# Improving a Nanobody Against a PilZ Domain Protein, One Candidate at a Time

The target is a PilZ domain-containing protein from Nitrospirota; many PilZ domains bind the bacterial messenger cyclic di-GMP. The binder is a nanobody, numbered sequentially along the chain shown rather than by an antibody scheme.

Target sequence: MHFTIRPFRRIPLCCPVAYQVEQFEGFGMVWNVTPMGWRFSGDLPLRVGEVCSLTVTLPTHQEIYVAAAIVRWVRAEEYGVETLVIDAESREDLDQFLSEWTAEAPGADG

Starting binder sequence: EVQLVESGGGLVQAGGSLRLSCVASGIISDDSVLAWYRQPPGNERDWVATIDDESSSYADSVKGRFTVSRDNAKNTLYLQMNSLEPEDTATYYCWDFDNDIWGQGTLVTVSS

Folding the sequences together gives this model.
């Protein structure tokens, strides 16, 4: 069977997230991340326009703290959020994580 | 490789309508979430609308006037814009949420 090369720079993830709206906390799993946002599922219901914070444990065991993310879409228990505020350490760690994944993909060319 | 190409922009008078299209030239998964953003002249890019296979969501400024839809068989995202106002003047971009891929934009100018 010939393998298929994906045309996207999507990061397939399955890593834990804790998230909060006001005094309520939810737990779930991150399924995708990009420089602009996060796709995750969780047990605390969210609505479009709500602002939450996230703490994500990456596969590298780094914790990423997003101080404010706004809900842009809801699909049953899945949520897509756009990052609004992220501390400098978390931004650096996330960018490095994403860069290493991206560098591996282009490096196949040579 | 997925590329997004917007079209349908142009000059329209206030109160008028336009329909924008965004055609994907590659494979987009069925669970893709697609969105429209706009960048008014001299301003930052603002969220307009998001659509998945179940529902759509809108910025308050466009609710009731704009409708997002998609035709998965044609890999095309649409934005129907009615009751256009001068503040709707912007370059409109489509965006693939999960892949962080943007189109190059289509200019909409609403004259008073």
């Amino acid at each position: 069977m010939h393998f298929t090369i994906r045309p996207f720079r999507r990061i397939p993830l399955c890593c834990p997230v804790a998230y909060q709206v006001e005094q309520f906390e939810g737990f779930g799993m991150v399924w995708n991340v990009t420089p602009m946002g996060w796709r995750f599922s969780g047990d605390l219901p969210l609505r479009v326009g709500e602002v939450c914070s996230l703490t994500v444990t990456l596969p590298t065991h780094q914790e990423i703290y997003v101080a404010a993310a706004i809900v842009r879409w809801v699909r049953a228990e899945e949520y897509g959020v756009e990052t609004l505020v992220i501390d400098a350490e978390s931004r650096e760690d996330l960018d490095q994580f994403l860069s290493e994944w991206t560098a591996e993909a282009p490096g196949a060319d040579g | 490789e997925v590329q997004l190409v917007e079209s349908g922009g142009g000059l329209v008078q206030a109160g008028g309508s336009l329909r924008l299209s965004c055609v994907a030239s590659g494979i987009i998964s069925d669970d893709s979430v697609l969105a429209w953003y706009r960048q008014p002249p001299g301003n930052e890019r603002d969220w307009v609308a998001t659509i998945d296979d179940e529902s759509s969501s809108y910025a308050d400024s466009v609710k009731g006037r704009f409708t997002v839809s998609r035709d998965n068989a044609k890999n095309t995202l649409y934005l129907q814009m009615n009751s256009l106002e001068p503040e709707d003047t912007a370059t409109y971009y489509c965006w693939d949420f999960d892949n962080d891929i943007w189109g190059q934009g289509t200019l909409v100018t609403v004259s008073s």

The structures and the outcomes here are all computed, judged on predicted binding interfaces, and none is measured.

The target site mixes charge with apolar surface. Arg9, Arg10, Arg39, Arg72 and Arg75 make it strongly basic, while Met36, Val48 and Trp73 offer greasy patches. In the starting model, the binder's Asp53 pairs with the target's Arg75, and its Asp98 pairs with Arg10 and Arg39. Binder Val33 and Thr50 rest against Trp73, Trp95 covers Met36, and Phe97 reaches across Trp38, Arg39, Trp73, Gly80 and Val81. Each candidate below changes the best design so far.

## 1. Asp98 to Gln with Asn99 to Leu

This pair of mutations is predicted to be strongly deleterious, so the starting design remains the best design so far. Asp98 begins with salt bridges to the target's Arg10 and Arg39 and hydrogen bonds to Asn32, while Asn99 touches Phe8. Neither new residue is placed reliably in the model. Gln98 has no charge to offer the two arginines, which may contribute, but the two mutations cannot be separated.

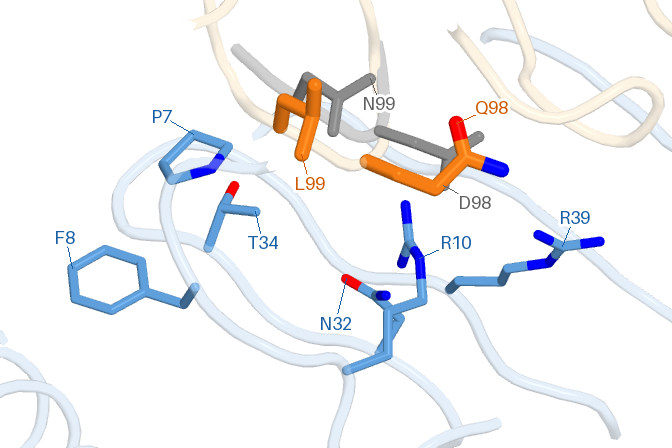
Asp98 to Gln and Asn99 to Leu near the target's Arg10, Asn32 and Arg39, with old side chains gray, new ones orange and target residues blue. Each close-up shows one of several predicted models, with close polar atoms joined by dashes; the description keeps to bonds found in a majority of the models.

## 2. Asp52 to Asn

Predicted affinity increases with this mutation, and Asn52 is carried forward. Asp52, in CDR2, lies against the target's Arg75. Asn52 keeps that contact, and its side chain adds a hydrogen bond to the backbone of Val74. Nearby, Glu54 and Ser57 also gain hydrogen bonds, to the backbones of Ala76 and Arg72. The likely benefit is the neutral amide's new polar contact, gained without losing the old one.

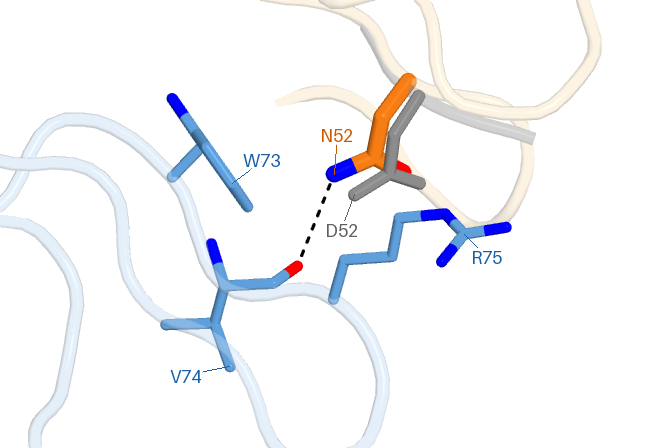
Asp52 to Asn beside the target's Trp73, Val74 and Arg75.

## 3. Phe97 to Trp with Asp100 to Glu

The combination is expected to hurt badly, and the best design so far is unchanged. Phe97 sits in CDR3 against the target's Trp38, Arg39, Trp73, Gly80 and Val81. Trp97 gives up Trp38 and Arg39 and touches Arg72 instead. Glu100 keeps Asp100's contacts with Thr34 and Pro35, but the neighbouring Asp98 loses its backbone hydrogen bond to Asn32. The larger Trp may fit less well here, though the pair leaves that unproven.

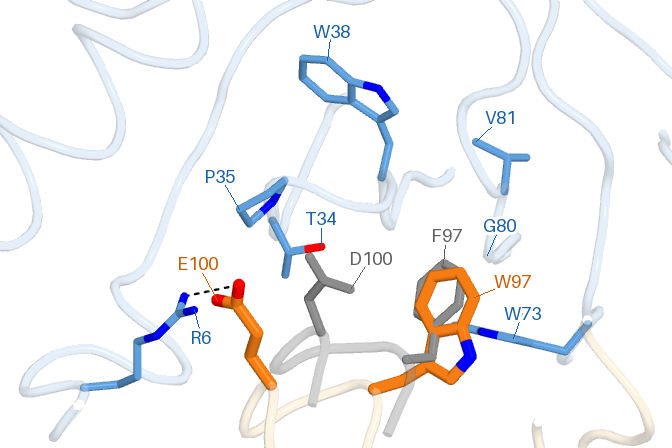
Phe97 to Trp and Asp100 to Glu near the target's Thr34, Pro35, Trp38 and Trp73.

## 4. Trp95 to Leu with Asp100 to Glu

Together these mutations are predicted to be beneficial, and both are carried forward. Leu95 still covers the target's Met36, as Trp95 did. Glu100 retains its predecessor's contacts with Thr34 and Pro35, reaches Met36, and adds side-chain hydrogen bonds to Thr34 and to the backbone of Met36. Phe97 gives up Trp38 and Arg39, so the gain has a price. Glu's extra length may explain its added contacts, but this candidate does not show how much each mutation contributes.

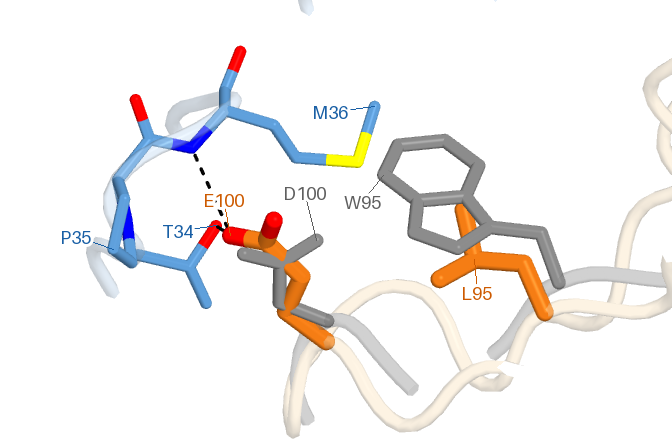
Trp95 to Leu and Asp100 to Glu around the target's Thr34, Pro35 and Met36.

## 5. Asn99 to Trp

This mutation is predicted to be harmful, and Asn99 stays. Asn99 rests on the target's Arg10; Trp99 keeps that contact and adds Pro7. Phe97 and two framework residues also gain contacts. Against this, the adjacent Asp98 loses its salt bridge with Arg10. A plausible reading is that the bulky ring gains surface at the expense of a better charge pairing next door.

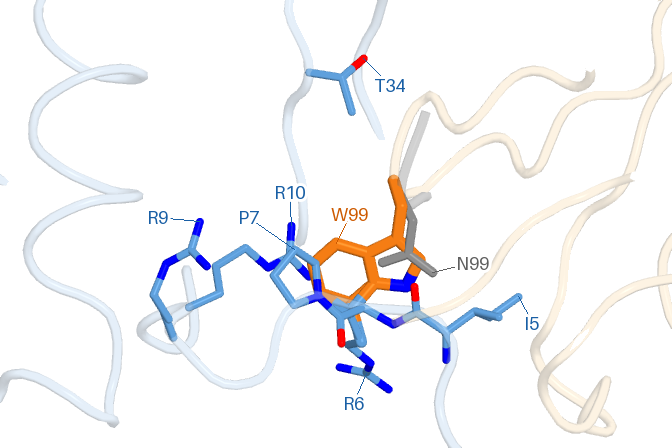
Asn99 to Trp near the target's Pro7, Arg9 and Arg10.

## 6. Asp31 to Gly with Phe97 to Arg

Predicted affinity decreases sharply, and neither mutation is kept. Asp31, in CDR1, has only slight contact with the target's Arg10, Arg39 and Arg75, and Gly31 has none that lasts. The change at 97 is more drastic: Phe97 lies on Trp73 and Gly80, whereas Arg97 ends up against Arg72. Two positive charges close together should repel, a likely part of the loss, although the mutations were not tested apart.

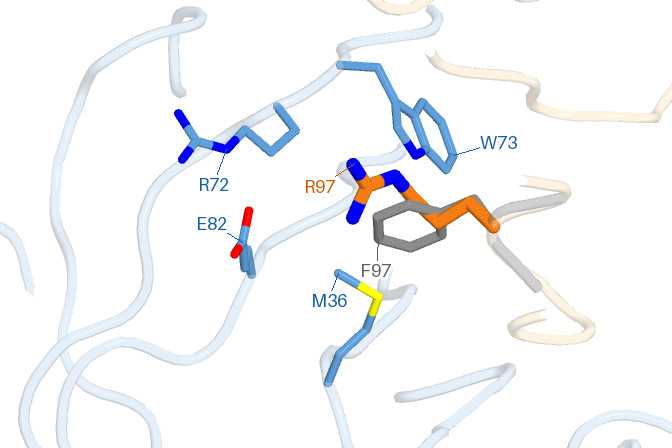
Phe97 to Arg near the target's Met36, Arg72, Trp73 and Glu82, with the old binder laid onto the new pose.

## 7. Glu100 to Asp

Taking this position back to Asp is expected to hurt, so Glu100 remains. Asp100 still touches the target's Thr34 and Pro35 but loses contact with Met36 and both hydrogen bonds, to Thr34 and to Met36's backbone. Asp98 also loses its salt bridge with Arg10, while Asp31 gains one with Arg75. The charge is the same in both residues, so the shorter side chain is the probable cause. With Leu95 in place, Glu is therefore the predicted better choice.

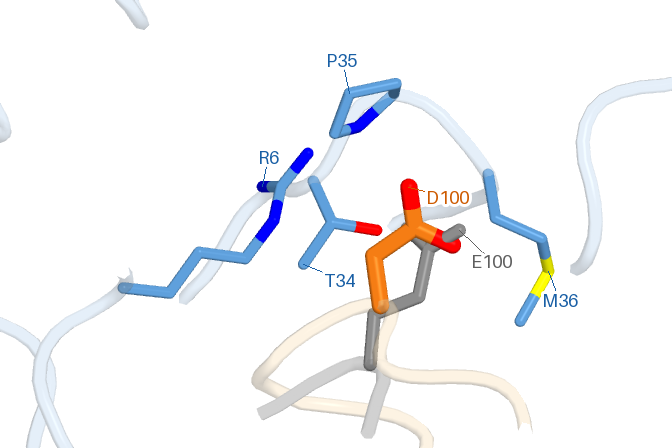
Glu100 to Asp near the target's Thr34, Pro35 and Met36.

## 8. Val33 to Glu

The mutation is predicted to be deleterious, and Val33 is retained. Val33, in CDR1, lies against the target's Trp73. Glu33 keeps that contact and even forms a salt bridge with Arg75, yet Asn52 and Asp53 both lose their packing on the same arginine. The new charge may compete with contacts already present and sit poorly beside the apolar Trp73.

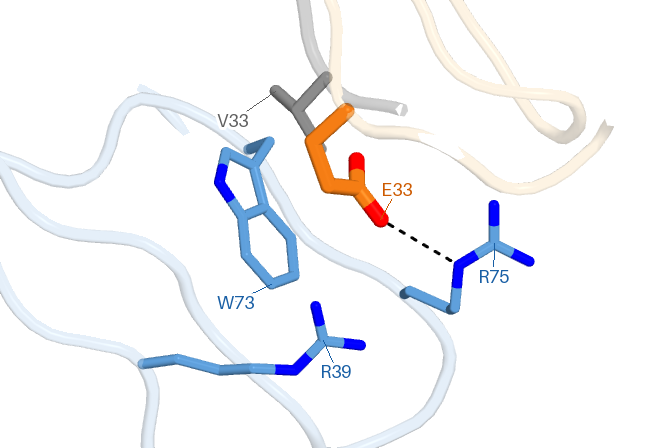
Val33 to Glu beside the target's Arg39, Trp73 and Arg75.

## 9. Asp53 to Phe

Predicted affinity decreases, leaving the best design so far as it was. Asp53, in CDR2, both touches the target's Arg75 and pairs with its charge. Phe53 still lies on Arg75 but cannot form the salt bridge. Asp98, farther off in CDR3, also loses its pairing with Arg10. The missing negative charge is the simplest explanation.

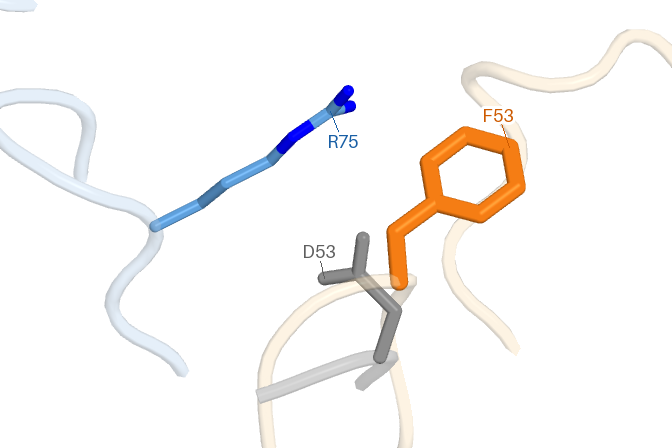
Asp53 to Phe beside the target's Arg75.

## 10. Asp53 to His

His at this same position is also predicted to be harmful, and Asp53 stays. His53 has only marginal contact with the target's Arg75, and the salt bridge is gone. Asp31 forms a new one with Arg75, but Glu54 loses its hydrogen bond to Ala76's backbone. As with Phe53, the loss of Asp's negative charge is a reasonable cause.

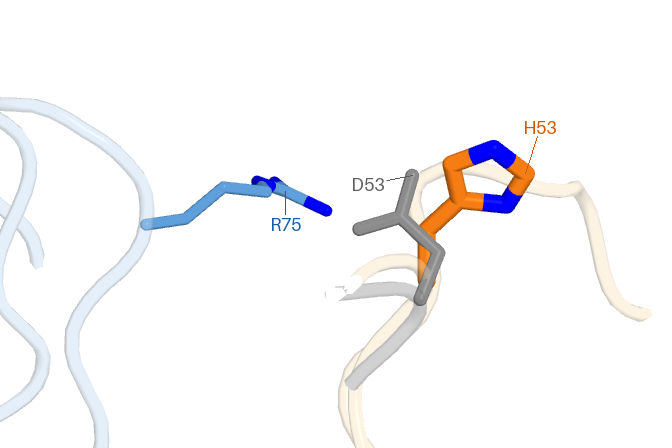
Asp53 to His beside the target's Arg75.

## 11. Asn52 to Gln

This mutation is predicted to be severely harmful, and Asn52 is kept. Asn52 hydrogen-bonds to the backbone of the target's Val74 and touches Arg75. Gln52 reaches Trp73 as well as Arg75 but loses the hydrogen bond, and Asp53 loses its salt bridge with Arg75. Both side chains end in an amide, so the extra length probably makes the difference.

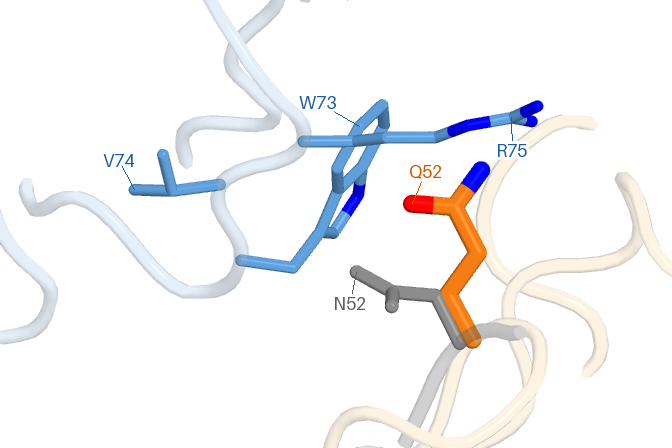
Asn52 to Gln near the target's Trp73, Val74 and Arg75.

## 12. Ser57 to Thr with Phe97 to Tyr

The pair is expected to hurt, and the best design so far stands. On contacts alone, both positions look improved. Thr57 keeps Ser57's contact with the target's Val48 and adds a hydrogen bond to Arg72's backbone. Tyr97 keeps Trp73 and Gly80, adds Met36, and hydrogen-bonds to the backbones of Trp38 and Val81. The visible cost is Asp98's lost salt bridge with Arg10, which may matter more, but the contacts do not settle the question.

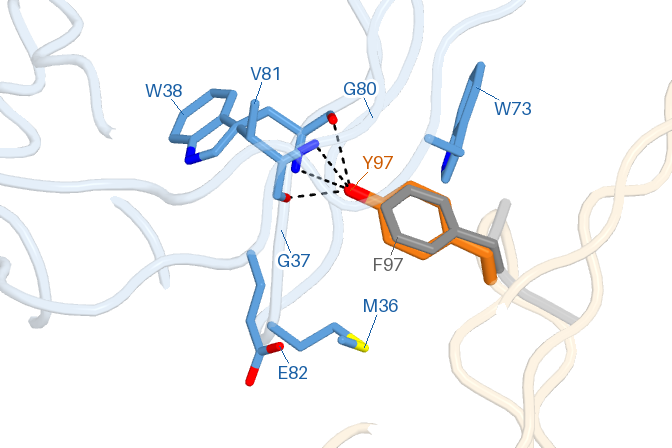
Phe97 to Tyr near the target's Met36, Trp38, Trp73, Gly80 and Val81.

## 13. Ser57 to Asp with Leu95 to Ile

Predicted affinity falls heavily, and both mutations are dropped. Asp57 keeps Ser57's contact with the target's Val48. Ile95, however, loses Leu95's steady contact with Met36, even as Tyr37 and Phe97 move onto that residue. The lost contact is a plausible contributor, but the pair alone cannot assign the harm.

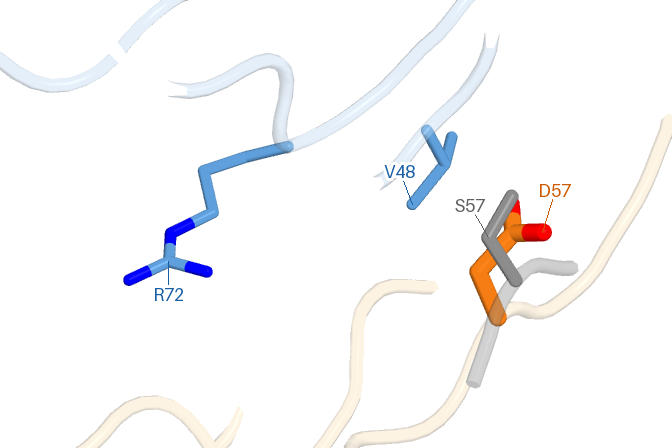
Ser57 to Asp near the target's Val48 and Arg72.

## 14. Leu95 to Lys

This mutation is predicted to be strongly deleterious, so Leu95 remains. Lys95 makes no lasting contact with the target, whereas Leu95 covers Met36. Asp98 loses its salt bridge with Arg10, and Glu100 its hydrogen bond to Met36's backbone. A positive charge is a poor match for an apolar side chain such as Met36, which likely contributes.

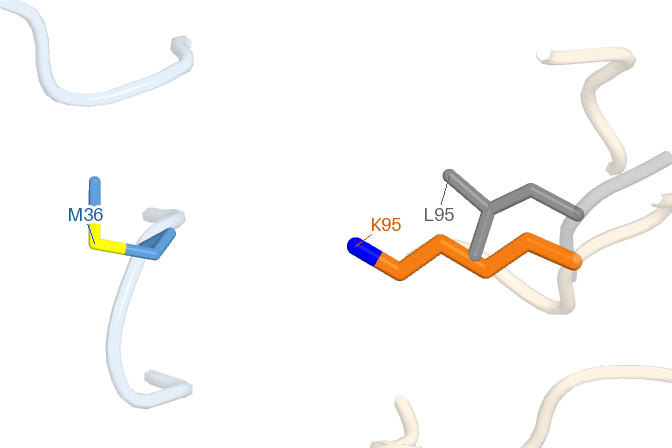
Leu95 to Lys beside the target's Met36.

## 15. Asp31 to Glu

The mutation is predicted to be neutral, and with no gain to justify it, the best design so far keeps Asp31. Asp31 has slight contact with the target's Arg10, Arg39 and Arg75; Glu31 retains only a hint of Arg39. Since the charge is preserved and neither residue is firmly engaged, a small effect is unsurprising.

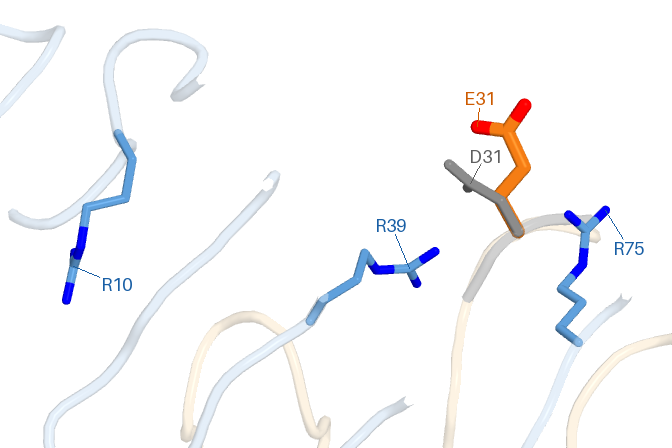
Asp31 to Glu near the target's Arg10, Arg39 and Arg75.

## 16. Leu95 to Ile

Tested alone, this mutation is expected to hurt badly, and Leu95 stays. Ile95 again has no steady contact with the target's Met36. Tyr37 and Phe97 gain contact there, but Asp53 no longer packs on Arg75. Ile is as apolar as Leu and similar in size, so the different branching of its side chain is the likely problem.

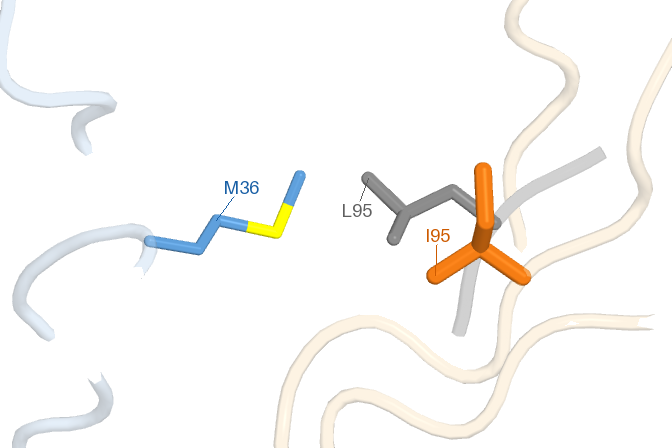
Leu95 to Ile beside the target's Met36.

## 17. Asp30 to Asn with Phe97 to Leu

Predicted affinity decreases, and neither mutation is adopted. Asp30 has only slight contact with the target's Arg75, and Asn30 has none that persists. Leu97 exchanges Phe97's contacts with Trp73 and Gly80 for one with Met36. Thr50 also loses its hydrogen bond to Arg72's backbone. Loss of the aromatic ring against Trp73 may contribute, though the pairing leaves doubt.

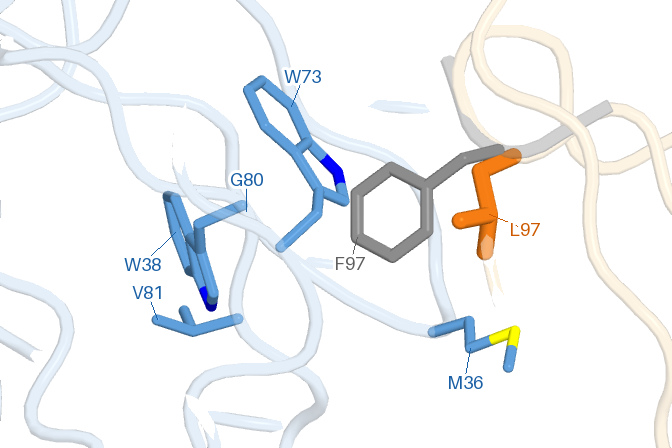
Phe97 to Leu near the target's Met36, Trp38, Trp73, Gly80 and Val81.

## 18. Asp53 to Trp with Asp98 to His

This combination is predicted to be very harmful, and the best design so far is unchanged. Trp53 still touches the target's Arg75 but loses the salt bridge. His98 gains a hydrogen bond to Trp73 while giving up the salt bridges with Arg10 and Arg39 and the backbone hydrogen bond to Asn32. Removing two negative charges from a basic site is a likely cause, with the shares unknown.

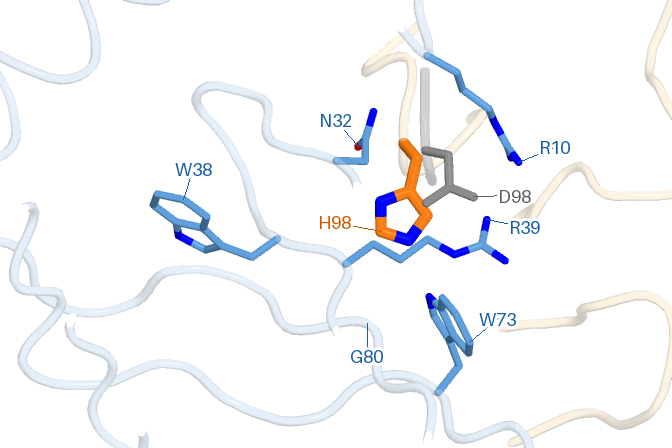
Asp98 to His near the target's Arg10, Asn32, Arg39 and Trp73.

## 19. Asp31 to Tyr with Phe97 to Asp

The pair is predicted to be strongly deleterious, and both mutations are rejected. Phe97 starts on the target's Trp73 and Gly80, and Asp31 near its arginines. The model places neither Tyr31 nor Asp97 reliably, so new contacts cannot explain the result. Swapping an aromatic ring for a charge beside Trp73 may be part of it.

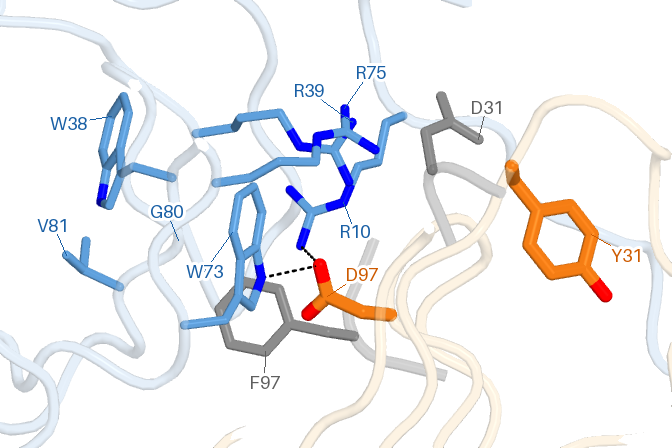
Asp31 to Tyr and Phe97 to Asp near the target's Arg39, Trp73, Arg75 and Gly80.

## The Final Design

The overall best design is the one reached with candidate 4. It carries Asp52 to Asn, Trp95 to Leu and Asp100 to Glu, and its predicted affinity is much higher than that of the start.

Final binder sequence: EVQLVESGGGLVQAGGSLRLSCVASGIISDDSVLAWYRQPPGNERDWVATINDESSSYADSVKGRFTVSRDNAKNTLYLQMNSLEPEDTATYYCLDFDNEIWGQGTLVTVSS

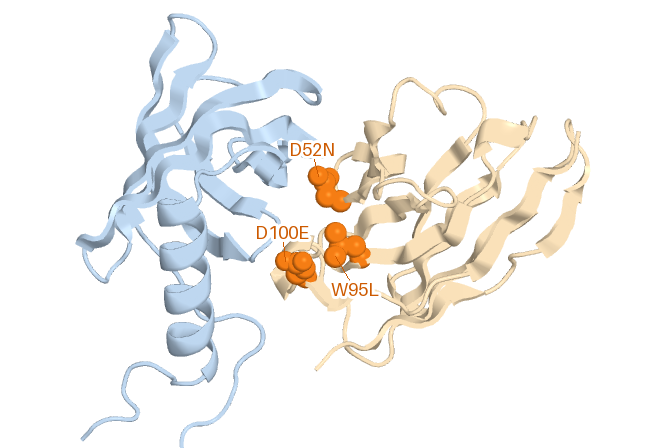
The whole final complex, with the target pale blue, the binder pale orange and the side chains that differ from the start shown as orange spheres.

## What This Target Wants From a Binder

The predictions favor negative charge where the binder meets the target's arginines. Asp53 pairs with Arg75, and both single replacements, Phe and His, are expected to hurt. Asp98 pairs with Arg10 and Arg39; Gln and His fare badly there, but only alongside other mutations. More charge is not always better, since Glu33 gains a salt bridge and still loses overall.

Length and shape matter as much as chemical type. Position 52 favors Asn, which reaches Val74's backbone, over both Asp and the longer Gln. Position 100 favors Glu over Asp when Leu95 is present. Position 95 favors Leu against Met36, with Ile and Lys both much worse; whether Leu alone beats the original Trp remains untested.

Around Trp73, the predictions favor apolar Val33 and aromatic Phe97. Trp, Arg, Tyr, Leu and Asp at 97 all appear in losing candidates, but always with a partner, so the preference for Phe is suggestive rather than proven. At 99, compact Asn is favored over Trp. Position 31 tolerates Asp or Glu equally.

A sensible design therefore keeps the acids facing the arginines, keeps a well-shaped apolar residue over Met36, and avoids positive charge at 95. It also avoids judging a mutation by its new contacts alone, because several candidates gain contacts locally while losing an important one nearby.